# Designing a minibinder against an antiporter regulatory subunit

A tryptophan, the only one in the site, sits on a β-strand of this target among aliphatic side chains, serines and scattered charges. The target is a cation:proton antiporter regulatory subunit from Natrialbaceae, or possibly one domain of it. Nothing was tested at the bench, so all structures and effects on binding below are computed predictions.

Target sequence: MDIYESDLRGIGRKFEIELDEKEIYVIIIHNNGRREVYRKDSSSADGEKIMDLSDHEARVMGTILEGAYFQPIRTDSIEAQLSEDVIIEWWTLTKESPILGQTLGETELRSRTGVTISAIIRGDDVISNPNPNTTFHAGDKLVAIGSSDEQDSLEQLLYSAN

Starting binder, 74 residues: SDDDFRYRYILVVVLEDGKVVFHLVYPVKSRRELDEIIDYYRREYPDAKIYVFAILDSRGNAYLRLIVFIRRRR

In silico complex, binder last:
Amino acid sequence: MDIYESDLRGIGRKFEIELDEKEIYVIIIHNNGRREVYRKDSSSADGEKIMDLSDHEARVMGTILEGAYFQPIRTDSIEAQLSEDVIIEWWTLTKESPILGQTLGETELRSRTGVTISAIIRGDDVISNPNPNTTFHAGDKLVAIGSSDEQDSLEQLLYSAN
Amino acid sequence: SDDDFRYRYILVVVLEDGKVVFHLVYPVKSRRELDEIIDYYRREYPDAKIYVFAILDSRGNAYLRLIVFIRRRR
């Protein structure tokens, strides 16, 4: 899924969203709060307007669409690709992980894998940008940023004995 | 406030030239707080790609859900 934003001077802002099924939607947010939504059948076609919303209508629809009233309980994704070389992925440490009880610094995780640990999710808490003295516990969910090869190397560090 | 807002923590990731230049987790309690964070990053990094993920909700569900993405056209 790709999202493109541009400024429409004197009008508002335009967002073009290419969904995974190659559906293209153009959303124009006017300076006065009006929203127009167009659907394109192809990148070369003129869009067909499918919605014209007041600011209030758009906020109501957006609240429903984002899942503010209902959101599935299961995890939506454990990875996201942000660019050719940047993947965010999360890894859950099991009781068998060889790094349990070590600190982030002791594992030499960054130097060995190239991966940055952006966060550790531990129960209802999140440790942002854990420092080198942060100790790994079983059940920790590591939010990791790196390339595909770096994430593969991290997986081996987290789950392989040696 | 927005009682229907379900996110507790979000992760912001900022990319420039295909590389991560910044990332930080924020606690959030309302759509207004989320919008303020988004507006800050749009002003501070006007030419970057900005990704905002929900990573933990108020019911304790953990996931990696993209909720905001901003990219300029070439």

The binder met the target with four strands. Each trial edited the template, meaning the best design up to that point. Target residues are always labeled as such, and all others belong to the binder.

## The periphery and the polar contacts of strand 2

Trial 1 made the edits D4→G + R8→K. The bottom line of the prediction was essentially unchanged binding, so the template stayed. Both residues lay in loops, and position 4 had no lasting contact in either form. R8 had only grazed target D124, whereas K8 hydrogen-bonded to its backbone, with no evident benefit.

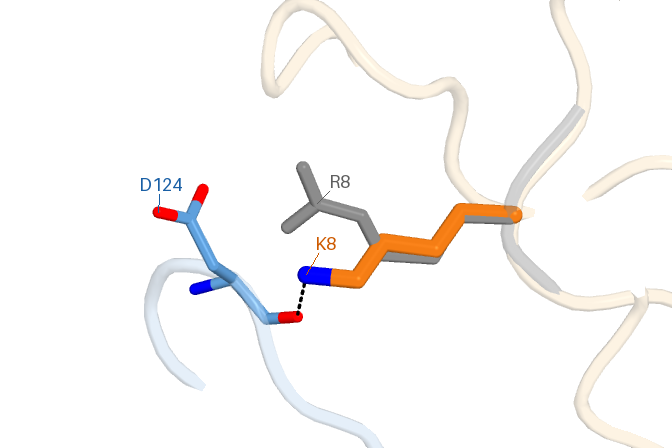
R8→K near target D124, with the old side chain in gray, the new one in orange and the target in blue. Throughout, dashed lines are the polar contacts of just the one model drawn; the discussion ignores those that don't recur across predictions.

In trial 2, our calculations indicated that V68→E was about neutral toward complex formation, and it was not kept. The valine, on strand 4, had made no stable contact. The glutamate came near the like charge of target E5, while K49 gained a salt bridge to target D2. Small costs and gains may have canceled.

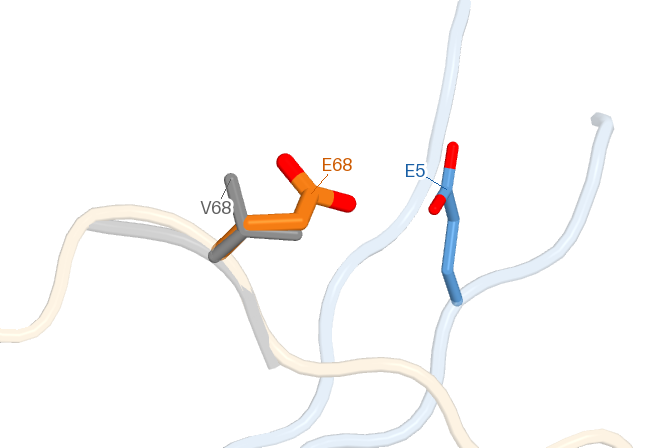
V68→E beside target E5.

When H23→N + A62→S was modeled in trial 3, the complex was about as stable as before, and the template stood. On strand 2, N23 kept the histidine's hydrogen bond to target S118 and its contact with target I145, but lost the bonds to target N129. On strand 4, S62 still lay against target W90 and I121 and now hydrogen-bonded to target K141. The binder shifted, but these small polar residues seemed adequate substitutes.

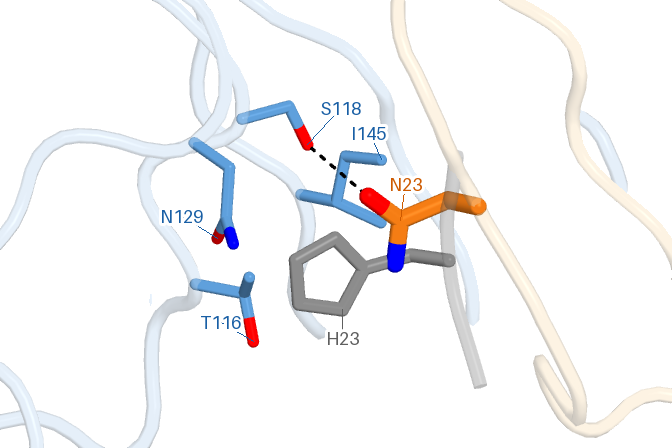
H23→N with target T116, S118, N129 and I145.

## Side chains facing target V126 and L82

Carrying Y9→I, the binder of trial 4 was predicted to attach far less firmly, and the edit was dropped. Y9, on strand 1, had rested against target V126. With isoleucine, no reliable binding arrangement emerged. A shorter, branched side chain may be unable to replace the ring, either at the interface or within the binder's fold.

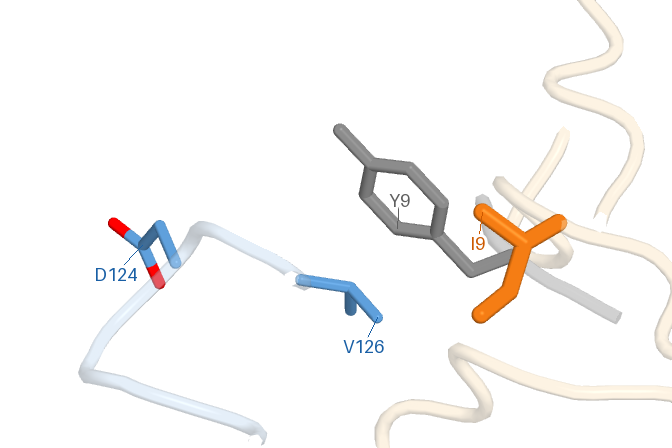
Y9→I laid onto the earlier pose, with target D124 and V126.

The F53→H variant of trial 5 was predicted to bind far less strongly, and it was discarded. From strand 3, F53 had covered target A80, L82 and I88, an entirely nonpolar patch. The variant could not be placed on the target with confidence. Histidine is smaller and more polar, and this patch presumably offered its ring nitrogens no partner.

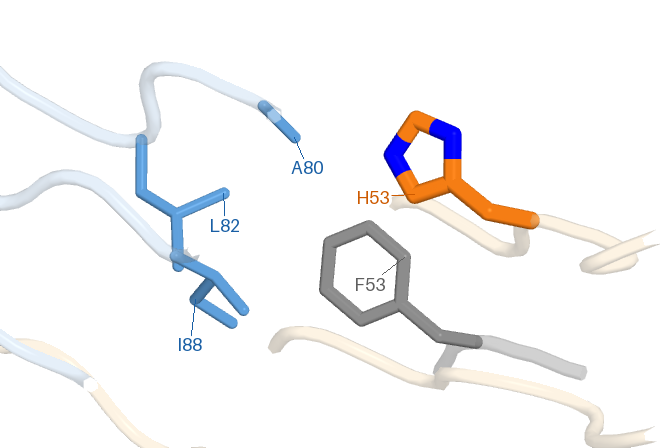
F53→H laid onto the earlier pose, with target A80, L82 and I88.

For trial 6, Y51→V, the bottom line was little change in predicted binding, and the template was retained. Y51, also on strand 3, had touched target L82 and hydrogen-bonded to its backbone. Valine did neither, and V13 lost its contacts with target L82 and I88. Evidently not every aromatic contact was needed, perhaps because L15 and F53 also covered target L82.

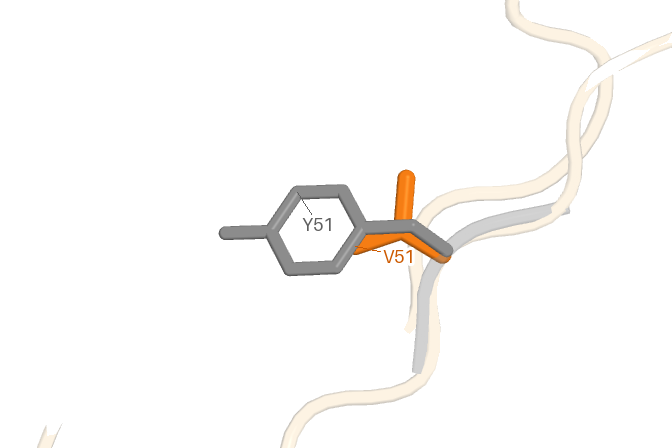
Y51→V, with no target residue close enough to be drawn.

## Strands 2 and 4 and the surface around target S128

Our calculations for trial 7 indicated that V25→I disfavored complex formation, so valine stayed. V25, on strand 2, had contacted target V126 and S128, with a backbone hydrogen bond to the latter. Isoleucine added target A119 but lost that bond, and I55 parted from target V126. The extra carbon may have disturbed a close fit. The lost bond alone is a weak explanation, since trial 3 had shed it without penalty.

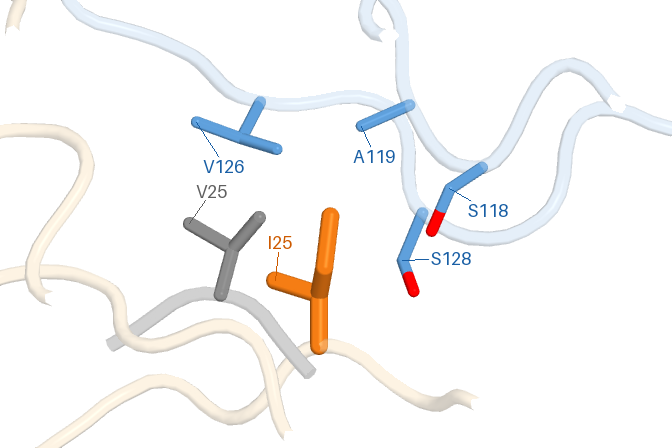
V25→I among target S118, A119, V126 and S128.

When trial 8 modeled H23→L + Y63→F + F69→W + R73→A, the complex was destabilized, and the set was rejected. L23 still touched target I145 but made no hydrogen bond to target S118 or N129. On strand 4, F63 left target T75 and merely brushed target I78 and W90. Positions 69 and 73 had no lasting contact before or after, and the binder shifted. Losing the bond to target S118, which asparagine had preserved, was a plausible but unisolated cause.

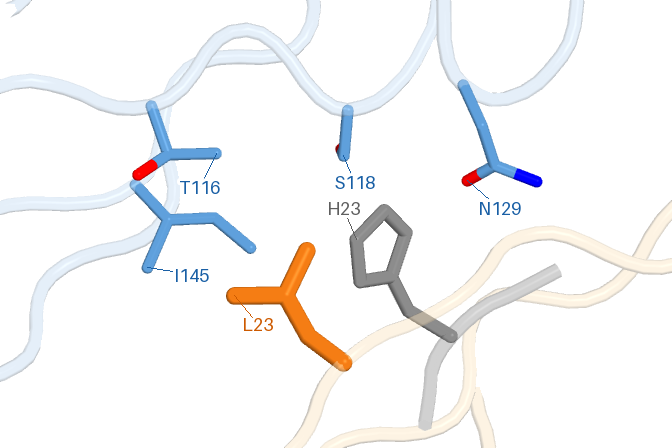
H23→L with target T116, S118, N129 and I145.

With Y63→K + R73→L, the binder of trial 9 was expected to attach less firmly, and neither edit was kept. K63 gave up the tyrosine's contact with target T75 and hardly reached target W90. L73, in a loop, found a new contact with target Y69, and the binder again moved. Both trials that removed Y63 fared worse, but both also removed R73, so the blame could not be assigned.

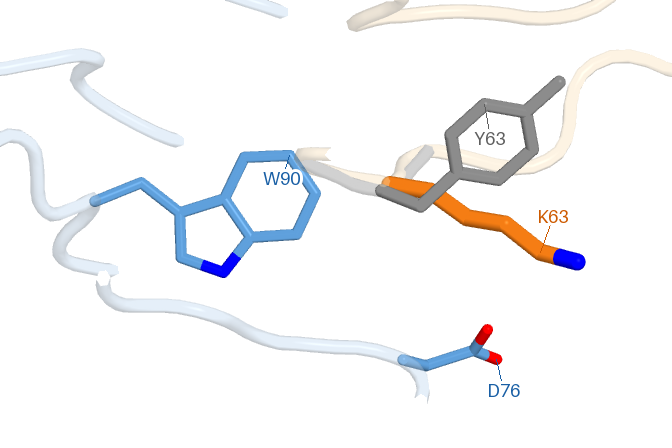
Y63→K near target D76 and W90.

The L24→W + D57→N variant of trial 10 was predicted to bind more strongly, and it became the template. On strand 2, L24 had only skimmed target S128 and N129, whereas the broad tryptophan ring lay against target N129. On strand 3, D57 had lacked a partner, but N57 hydrogen-bonded to the backbone of target G123. Removing a negative charge may also have suited this acidic target. As the binder resettled, L11 reached target I145 and V25 formed a backbone bond to target N129. Either edit could have supplied the gain.

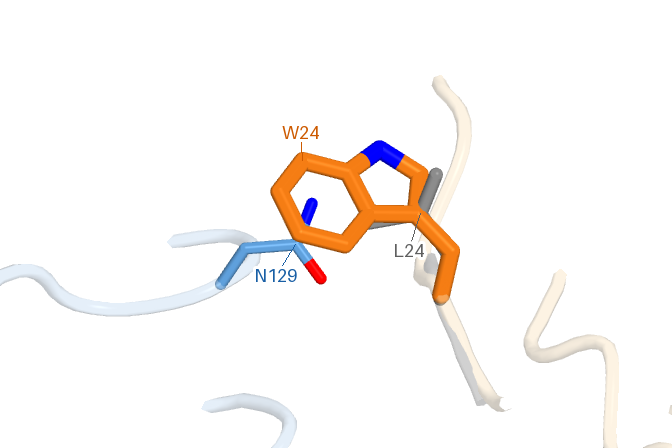
L24→W beside target N129.

## The nonpolar face around target I88 and I145

Trial 11 combined Y9→M + F53→I + S58→W + A62→T. The computed bottom line was much poorer binding, and the template stayed. M9 touched target A119 as well as V126, but I53 held only target I88, losing target A80 and L82. W58 gave up the serine's hydrogen bond to the backbone of target A68, and T62 left target W90 as the binder shifted. Two edits hit positions already shown to be sensitive, though no single cause was isolated.

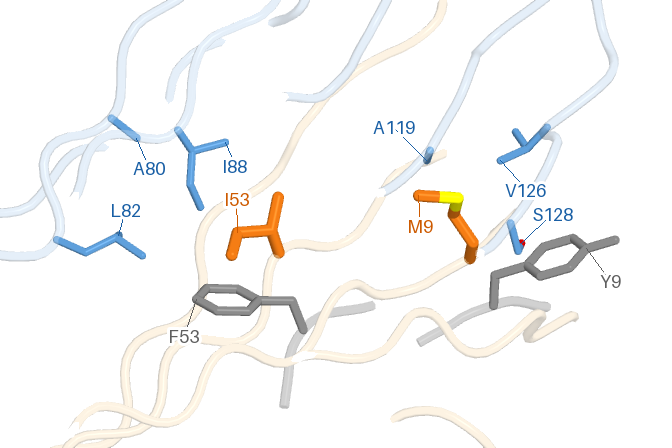
F53→I and Y9→M with target A80, L82, I88, A119, V126 and S128.

In trial 12, our calculations indicated that V20→L favored complex formation, and it joined the template. On strand 2, the valine had contacted target V86, whereas leucine reached target I145. As the only edit, it could take the credit. The longer side chain probably fitted this nonpolar surface better.

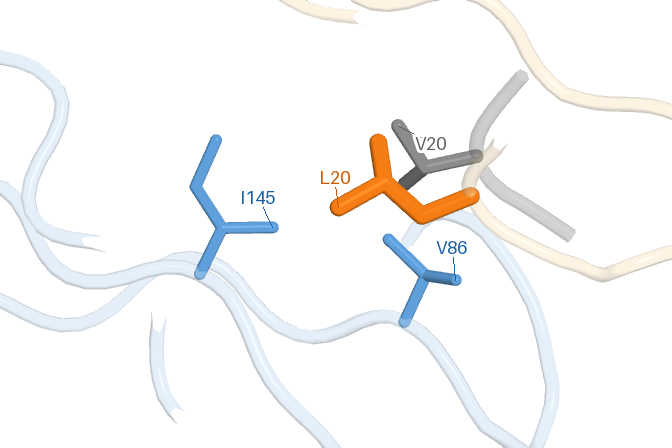
V20→L with target V86 and I145.

When L11→F + W24→Y + Y51→M + F53→L was modeled in trial 13, the complex was greatly destabilized, and none was kept. On strand 1, F11 traded target I145 for target I88, S118 and V143. Y24 added a hydrogen bond to target N129, and M51 touched target L82 without bonding to its backbone. L53 lost all lasting contact. The binder moved, breaking the K19 salt bridge to target D85 and the L64 backbone bond to target E79. The new contacts apparently could not offset these losses.

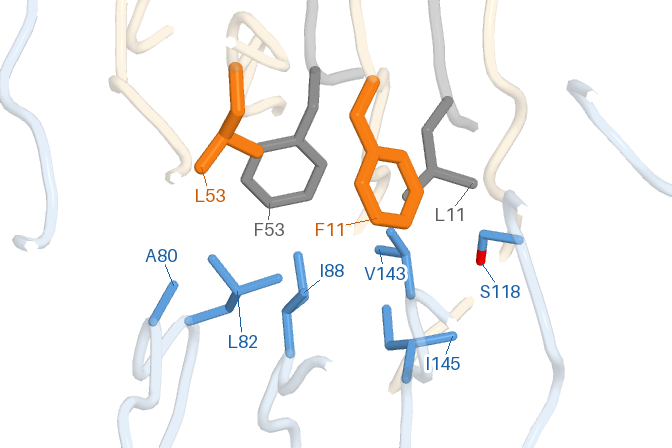
L11→F and F53→L with target A80, L82, I88, S118, V143 and I145.

Bearing F53→L + R59→E, the binder of trial 14 was predicted to hold less firmly, so the template stood. L53 reached target I88 but not target A80 or L82, suggesting that nonpolar character alone could not replace the ring. In a loop, R59 had lain against target Y69, while E59 just brushed the like-charged target D124. The L64 backbone bond to target E79 was lost again. Both edits may have contributed.

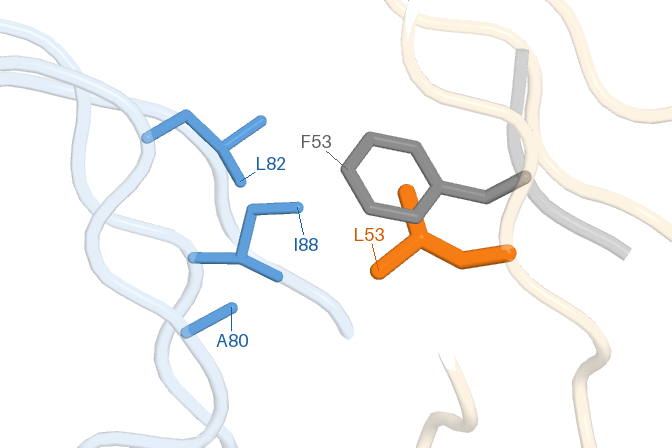
F53→L with target A80, L82 and I88.

## Contacts around target W90, S118 and S83

The H23→N + A62→P + V68→E + F69→L variant of trial 15 was expected to bind more strongly, and it became the new template. N23 kept the hydrogen bond to target S118 and the contact with target I145. P62 added target K141 to the alanine's contacts with target W90 and I121. Positions 68 and 69 made no stable contact before or after. Proline's compact, rigid ring was a reasonable candidate for the gain, since H23→N and V68→E had appeared in neutral trials, but it was never tested alone.

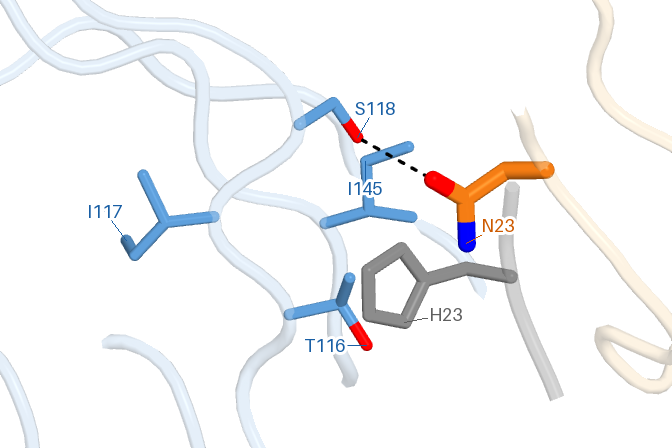
H23→N with target T116, I117, S118 and I145.

Trial 16 brought L11→V + L15→K + F53→L + S58→M. The bottom line was far poorer predicted binding, and the set was discarded. L11 had contacted target I145, L15 target L82 and V86, and F53 target L82 and I88. S58 had only grazed the target loop from G67 to Q71. The variant had no dependable placement. Shrinking two nonpolar side chains and putting a charge on a third probably undermined the hydrophobic face.

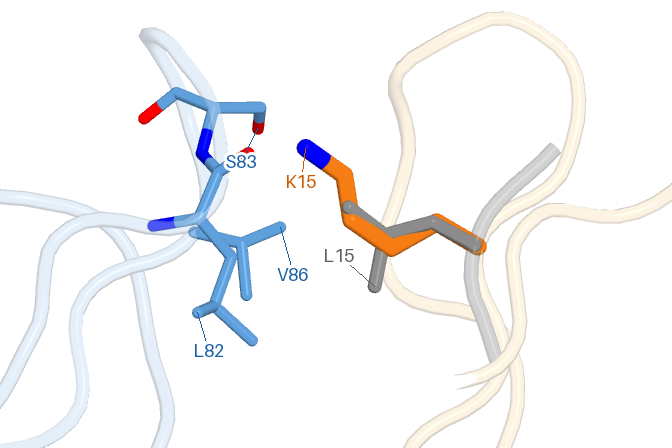
L15→K laid onto the earlier pose, with target L82, S83 and V86.

Our calculations in trial 17 indicated that P62→R strongly disfavored complex formation, so proline stayed. Arginine lost the contacts with target W90, I121 and K141 and barely reached target E79. The binder shifted, and Y63 parted from target A68 and Q71. A long, positive side chain seemed ill suited to a largely nonpolar niche bordered by a lysine.

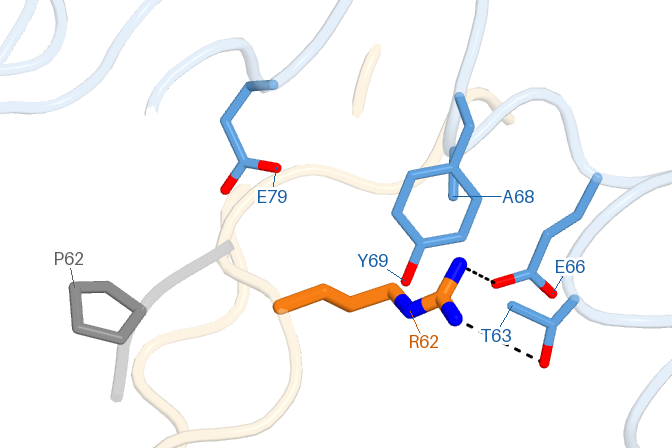
P62→R with target T63, E66, A68, Y69 and E79.

When V13→Y + W24→H was modeled in trial 18, the complex was destabilized, and the template was retained. V13, on strand 1, had touched only target L82. Tyrosine also spread over target I88, S118 and I145 and hydrogen-bonded to target S118. However, N23 lost its bond to that serine, and both L11 and N23 lost target I145, suggesting that the ring displaced its neighbors. H24 stayed against target N129 and added a hydrogen bond, but its separate effect was unknown.

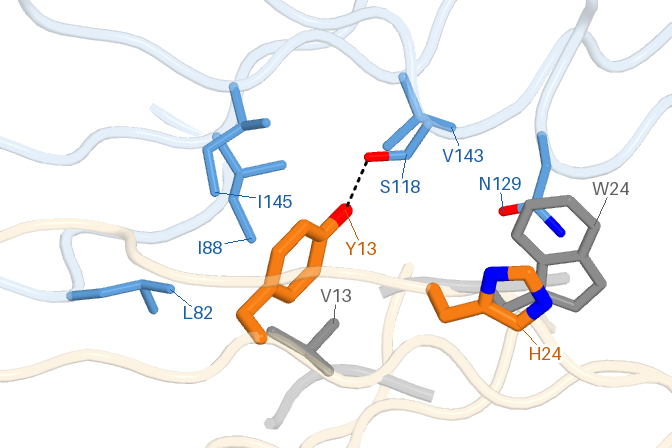
V13→Y and W24→H with target L82, I88, S118, N129, V143 and I145.

Carrying G18→D + R65→N, the binder of trial 19 was expected to attach less firmly, and the pair was rejected. D18 kept the loop's backbone hydrogen bond to target S83 and added some packing there. On strand 4, N65 lost the arginine's salt bridge to target E66, though R6 formed one instead. The contacts did not clearly explain the decline. A more negative binder, or a loop deprived of glycine's flexibility, might account for it.

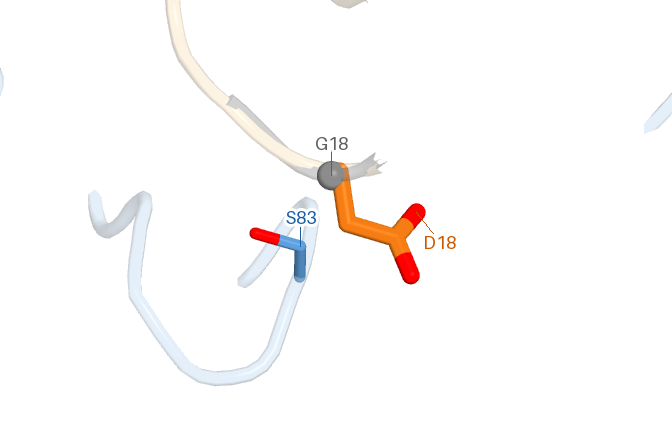
G18→D beside target S83.

## What the target wants from a binder

The best design was the template from trial 15, predicted to bind far better than the start and with a confidently modeled interface. It carried V20→L + H23→N + L24→W + D57→N + A62→P + V68→E + F69→L.

Final binder: SDDDFRYRYILVVVLEDGKLVFNWVYPVKSRRELDEIIDYYRREYPDAKIYVFAILNSRGNPYLRLIELIRRRR

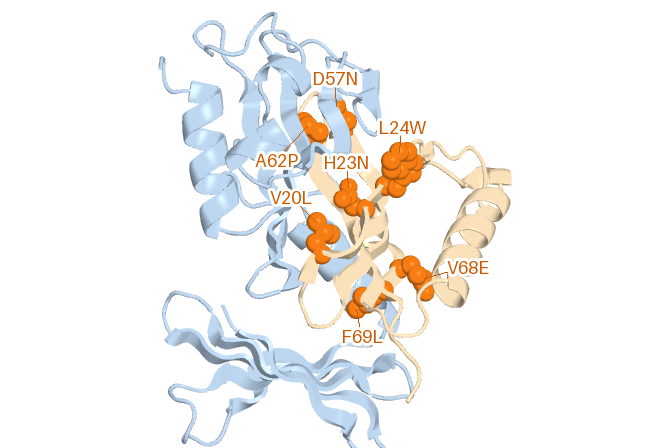
The final complex, with the target in pale blue, the binder in pale orange and the side chains that differ from the start as orange spheres.

The predictions favored a well-fitted nonpolar face, with phenylalanine at 53 over target L82 and I88, tyrosine at 9 on target V126, and leucine at 20 against target I145. Every replacement of F53 or Y9 came with poorer predicted binding. L11, V13 and L15 completed this face, while Y51 appeared dispensable.

They also favored a compact residue at 62 beside target W90, and valine rather than isoleucine at 25. With less certainty, because the edits came in groups, they favored a hydrogen-bonding side chain at 23 for target S118 and tryptophan at 24 against target N129. Around the rim, K19, R65 and R71 formed salt bridges with target D85, E66 and E5, although none was tested alone.

The predictions argued against smaller or polar residues at 53 and arginine at 62, and more tentatively against a charge at 15 or a bulky ring at 13. Added contacts often brought no computed gain when existing ones were lost in exchange.